Researcher: The target is a Cupin 2 conserved barrel domain-containing protein from Pseudomonadota, with this sequence: MSAAPGPHRFDDVRVILAPNGTATTKAITPNFYAELDGEFNNFEGHILVMAHSFSEDWGMWEMHPMGDEIVVLQEGDVDFVLWRDGAEAVLNIQEPGSYVVVPQGVWHTARPHKKTSMIFFTPGQGTRNEATPG

The starting nanobody, numbered sequentially along its chain, is: QVQLVESGGGSVQAGGSLRLSCAASGYTGSIRLMAWFRQAPGKGDERVAVIAIKSGSANYADSVKGRFTISQDNAKNTVYLQMNSLKPEDTALYYCASREQIPGPGDYDNWGQGTQVTVSS

Modelled complex:
Amino acid sequence: MSAAPGPHRFDDVRVILAPNGTATTKAITPNFYAELDGEFNNFEGHILVMAHSFSEDWGMWEMHPMGDEIVVLQEGDVDFVLWRDGAEAVLNIQEPGSYVVVPQGVWHTARPHKKTSMIFFTPGQGTRNEATPG
Amino acid sequence: QVQLVESGGGSVQAGGSLRLSCAASGYTGSIRLMAWFRQAPGKGDERVAVIAIKSGSANYADSVKGRFTISQDNAKNTVYLQMNSLKPEDTALYYCASREQIPGPGDYDNWGQGTQVTVSS
């Protein structure tokens, strides 16, 4: 166990939370995702904590079958869209510190109104992406 | 590490067609999405098409719907962009990107260097 506690920046270092609550810091490298595949038991029960900035619609829907996702606004103005009961449920987020809990199995996407930065707590095991929800 | 190499660019007159290829190599088994972007002179990047690799599900920018088609050949780890009814406005550097098996937003992890498409009137 050699990870320094910090301070760290999400631009440089992400966090993996294990099912038992242990946090591992992991530097962003060109091989980041290949390393995740090999290091964390097929991401079983794990949460990836990262920050991401975006200015354009995601263009795809995403679904996490193995846990709830928390998405926290750092800065910006975004429509975070859930697919619920056969329809889009649009959640506009523009106050820093506001967050959404995306339930397990719920398809979601984002459509920003300006450059938006968010922190994601994502249960990555089995994540799917599709052009249409469902 | 994934590497992406584009090919198939060139010059064509308006109304013509081109087919671009993006070949992926290296650690390709975790690729979830592949996309085509373009950057025209004096403009920012535009994602023109994206495909979910296993299912083949695809989405397009409004500016190219009905004219461009993204497709895949997973046995060759390659995606294609068929561009029909080309317009001078489609002149750009076209490059591909991939997103690997990860949770979170549509951030792309690997980028090709691009292939130039020039459409003359």

Modeller: All structures and binding effects here are predictions from computer-built interfaces, not measurements.

Researcher: What happens when the binder's proline 103, in CDR3, goes to histidine?

Modeller: Predicted affinity is about the same. Proline rests against target Leu48 and Thr122, whereas histidine reaches Met50 and Phe120, and binder Ile102 picks up target Thr127. One set of contacts seems to replace another of similar worth, and the working design keeps proline.

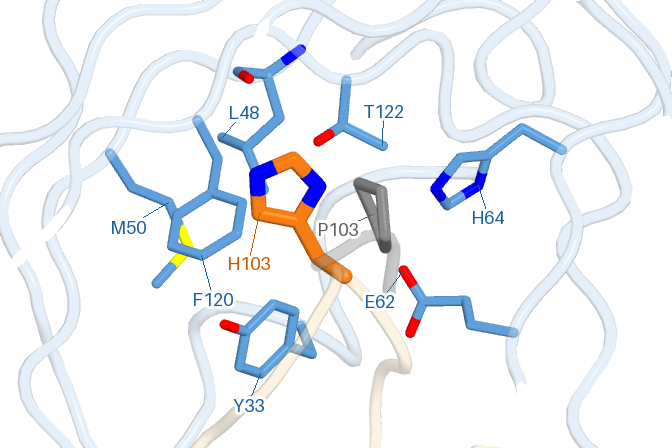
Proline 103 to histidine near target Leu48, Met50, Phe120 and Thr122, with the old side chain gray, the new one orange and target residues blue. These views use one predicted model apiece and draw its polar contacts as dashes; a bond that most other predictions lack is treated as absent in the text.

Researcher: And serine 55 to tryptophan, in CDR2?

Modeller: That mutant ranks far lower. Serine hydrogen-bonds to target Glu130, but with tryptophan no reliable bound arrangement emerges. A large ring probably cannot fit where the small hydroxyl does, so serine stays.

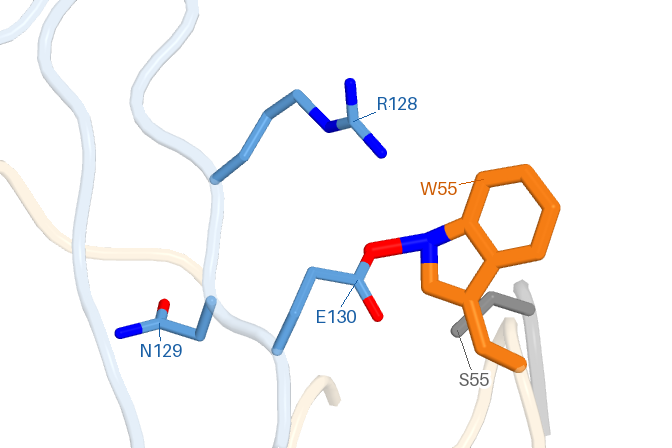
Serine 55 to tryptophan, with target Arg128, Asn129 and Glu130.

Researcher: What about serine 57 to aspartate, in the same loop?

Modeller: Predicted affinity is lower. Serine makes hydrogen bonds to target Glu130 and the backbone of Ala131. Aspartate still touches Ala131, but gives up those bonds and puts a negative charge beside Glu130, which likely repels it. The mutation is dropped.

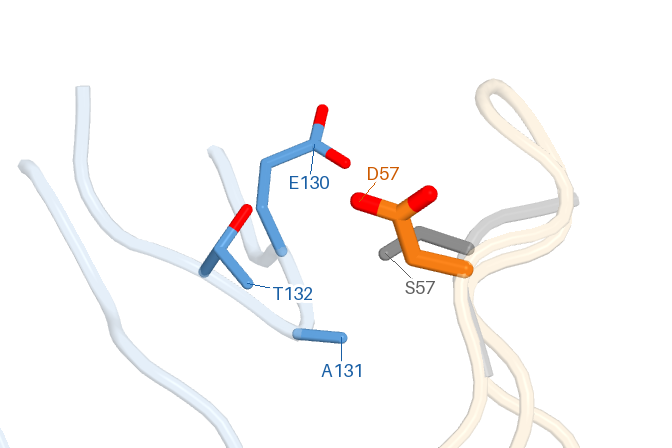
Serine 57 to aspartate, with target Glu130, Ala131 and Thr132.

Researcher: In CDR3, how does glutamate 100 to aspartate do?

Modeller: The ranking is essentially unchanged. Both acids lie against target Tyr33, so the extra length of glutamate appears to matter little. The working design retains it.

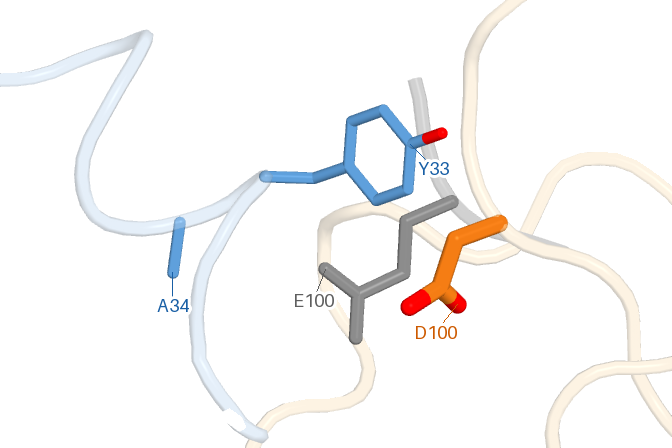
Glutamate 100 to aspartate, with target Tyr33 and Ala34.

Researcher: And glycine 104 to glutamate, further along CDR3?

Modeller: It ranks lower, so glycine remains. The backbone hydrogen bond to target Glu62 survives and the new side chain meets Trp58, but binder Leu33 loses touch with target Asn129. Making room for a side chain may disturb the fit, and an acid so near Glu62 may be unwelcome too.

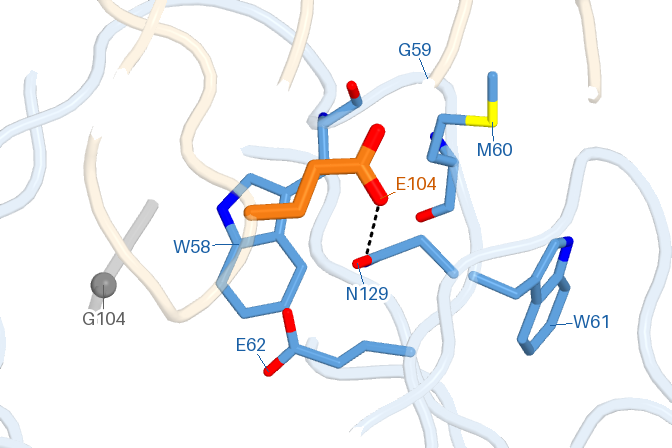
Glycine 104 to glutamate near target Trp58, Glu62 and Asn129, with the old binder laid onto the new pose.

Researcher: What does isoleucine 102 to valine do in that loop?

Modeller: Predicted affinity hardly moves. Valine sits against target Tyr33 as isoleucine does, which suggests the missing carbon contributes little. This mutation is not carried forward.

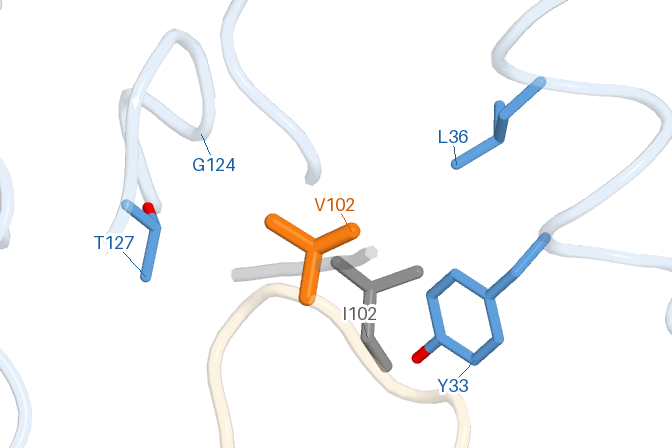
Isoleucine 102 to valine, with target Tyr33, Leu36, Gly124 and Thr127.

Researcher: Back in CDR2, what about alanine 52 to valine?

Modeller: This mutant ranks lower. Alanine only grazes target Met60 and Asn129, while valine presses on both and on Glu130. Binder Glu100 gains a hydrogen bond to the backbone of target Ala34, but binder Gly104 loses its bond to target Glu62. The added bulk may nudge the binder out of place, so alanine stays.

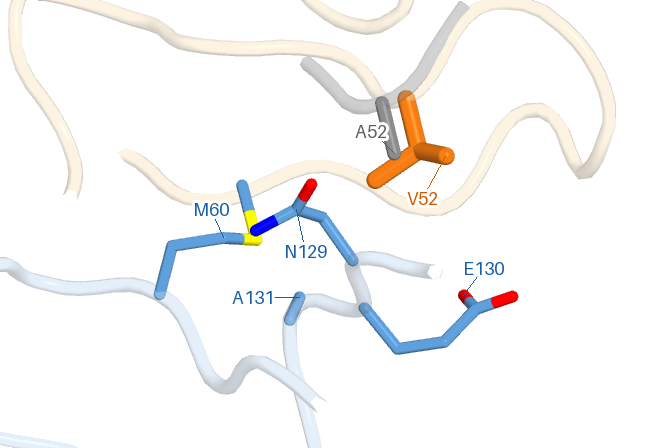
Alanine 52 to valine, with target Met60, Asn129, Glu130 and Ala131.

Researcher: How does glutamine 101 to serine fare, in CDR3?

Modeller: Predicted affinity is higher, and this mutant becomes the working design. Glutamine has no lasting contact with the target, whereas serine nestles against target Tyr33 and hydrogen-bonds to it. A short polar side chain seems better placed to engage that ring than a long, flexible one.

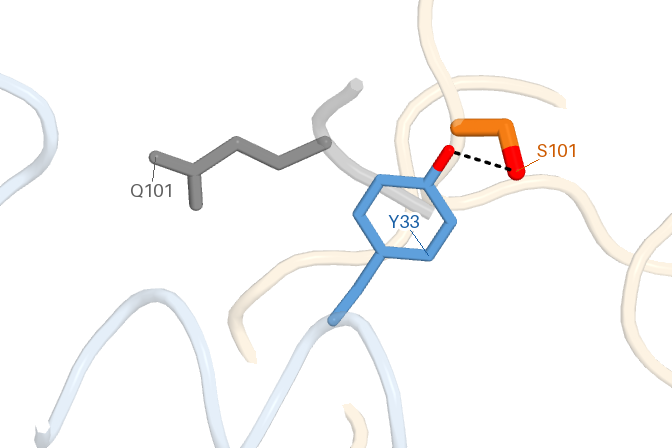
Glutamine 101 to serine beside target Tyr33, with the old binder laid onto the new pose.

Researcher: And tyrosine 27 to arginine, in CDR1?

Modeller: It ranks lower and is set aside. Tyrosine has no stable target contact at this stage, and arginine merely brushes target Ala34. The binder shifts, however: its Pro105 gains target Phe120, but its Gln1 lets go of target Pro30 and Asn31, and its Ser57 no longer rests on target Glu130. The cost probably comes from that rearrangement.

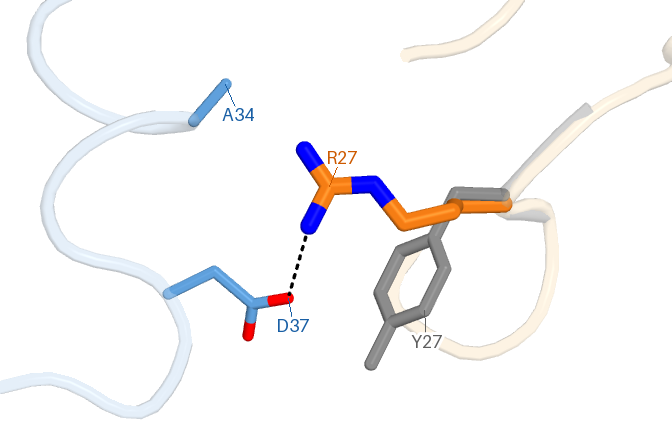
Tyrosine 27 to arginine near target Ala34 and Asp37, with the old binder laid onto the new pose.

Researcher: What about alanine 52 to leucine?

Modeller: The mutant ranks far lower. In the working design this CDR2 alanine lies against target Asn129, and with leucine the binder has no convincing placement. Taken with valine, this suggests a tight space where more bulk costs more. Alanine is kept.

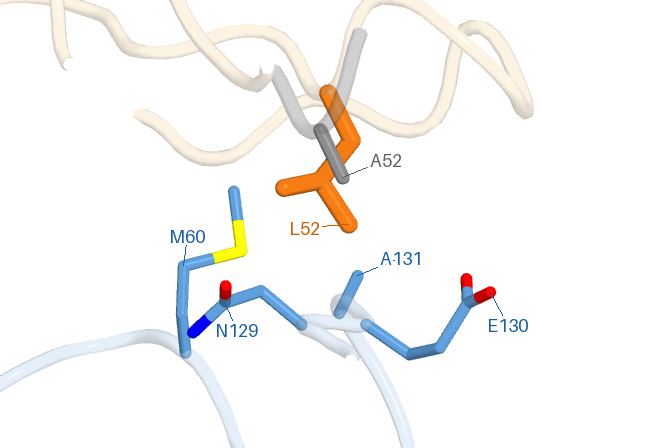
Alanine 52 to leucine, with target Met60, Asn129, Glu130 and Ala131.

Researcher: And glycine 106 to glutamine, in CDR3?

Modeller: Predicted affinity stays about level, and glycine is retained. It only skims target His52, Phe54 and Trp58. Glutamine lies against Trp58 and Met60, bonds to the backbones of Gly59 and Met60, and bonds to His52 through its own backbone. The binder also moves, gaining contact with target Gly59 and Tyr33, while its Gln1 loses target Pro30 and Asn31 and its Arg32 loses the bond to target Thr127. The gains and losses apparently cancel.

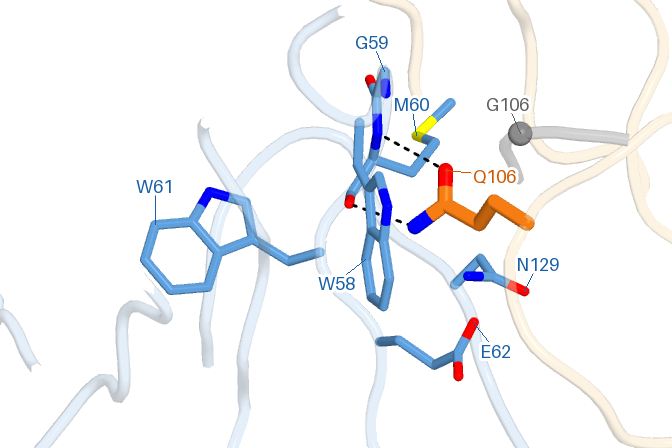
Glycine 106 to glutamine near target Trp58, Gly59 and Met60, with the old binder laid onto the new pose.

Researcher: What happens with isoleucine 102 to tryptophan?

Modeller: It ranks higher and joins Ser101 in the working design. Isoleucine here touches target Leu48, Gly124 and Thr127, and its backbone hydrogen-bonds to Tyr33. Tryptophan preserves all that and also packs against Tyr33, Leu36, Phe43 and Thr122. The broad ring likely fills a largely hydrophobic hollow that isoleucine and valine leave partly empty. That seems to outweigh the packing lost by binder Ser57 on target Glu130 and binder Glu100 on target Tyr33.

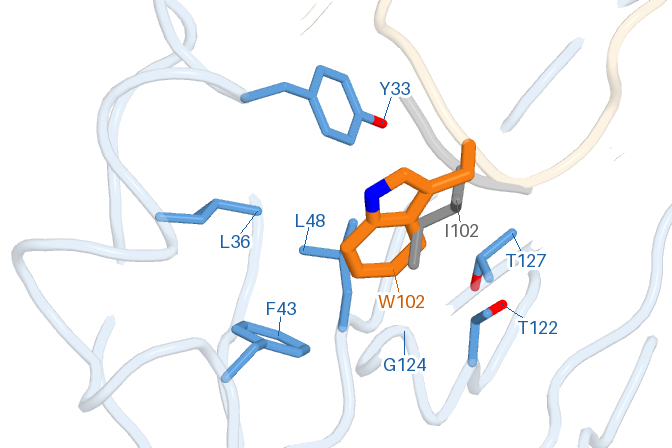
Isoleucine 102 to tryptophan, with target Tyr33, Leu36, Phe43, Leu48, Thr122, Gly124 and Thr127.

Researcher: And glycine 104 to arginine?

Modeller: Predicted affinity is far lower, so glycine stays. Its backbone now hydrogen-bonds to target His52 and Glu62. Arginine trades those bonds for packing on Met50 and His52 and brings its positive charge near target Arg14, while binder Pro103 comes away from target Thr122. Since glutamate also ranks lower, limited room may be the shared problem, worsened here by repulsion.

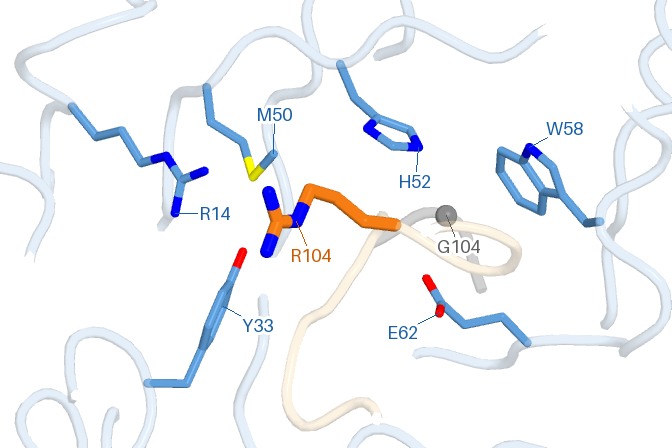
Glycine 104 to arginine, with target Arg14, Met50, His52 and Glu62.

Researcher: How about aspartate 107 to serine, also in CDR3?

Modeller: This one ranks higher and is carried into the working design. Aspartate sits against target His52, which serine scarcely reaches, so the contacts do not explain the gain. Possibly it helps to remove a charge that would shed water on binding without forming a salt bridge.

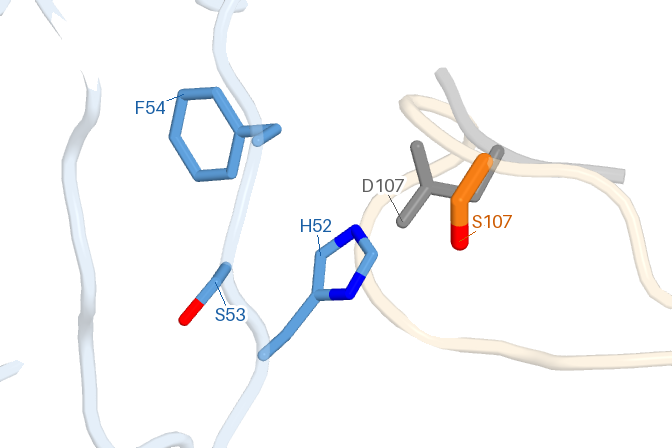
Aspartate 107 to serine, with target His52, Ser53 and Phe54.

Researcher: And then serine 107 to glutamate?

Modeller: Predicted affinity is lower, and serine remains. Both residues make only glancing contact with target His52, but with glutamate, binder Pro105 loses its packing on target Glu62. Both acids rank below serine, which points to negative charge or extra size being unhelpful here.

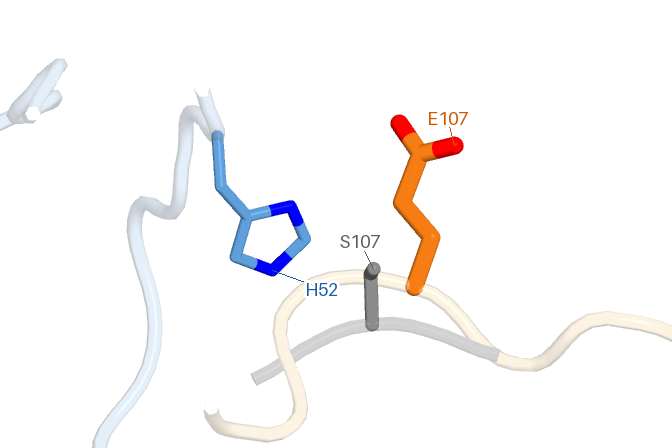
Serine 107 to glutamate, with target His52.

Researcher: Which design comes out best overall?

Modeller: The one combining glutamine 101 to serine, isoleucine 102 to tryptophan and aspartate 107 to serine. It ranks far higher than the start, and its interface is predicted with confidence. Its sequence is: QVQLVESGGGSVQAGGSLRLSCAASGYTGSIRLMAWFRQAPGKGDERVAVIAIKSGSANYADSVKGRFTISQDNAKNTVYLQMNSLKPEDTALYYCASRESWPGPGSYDNWGQGTQVTVSS

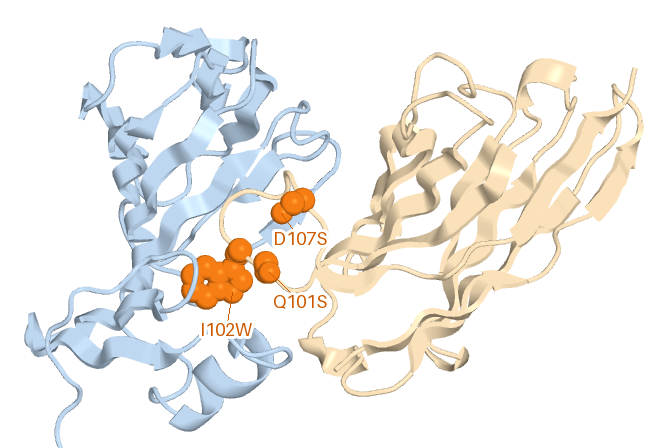
The final complex, with the target pale blue, the binder pale orange and the side chains that differ from the start as orange spheres.

Researcher: So what does this target want from a binder?

Modeller: In CDR3, the predictions favor a large aromatic at binder position 102, among target Tyr33, Leu36, Phe43 and Leu48, with a small polar residue at 101 against Tyr33. They favor glycine at 104, its backbone bonded to target His52 and Glu62, and a small neutral residue at 107. The flanking prolines cover target Met50, Phe120, Trp58 and Met60. The mutations tried at 100, 103 and 106 make little difference.

In CDR2, they favor alanine at 52 and small hydrogen-bond donors at 55 and 57, facing target Glu130. Binder Arg32, Leu33, Arg47, Val50 and Asn59 add contacts along target Asp57 to Met60, Thr127 and Asn129, though no mutant tests them. At the edge, binder Gln1 and Tyr27 meet target Asn31.

The predictions argue against bulk at binder positions 52, 55 and 104, acids at 57 and 107, and arginine at 27. Added contact seems to pay only where there is room for it and the rest of the interface is largely undisturbed.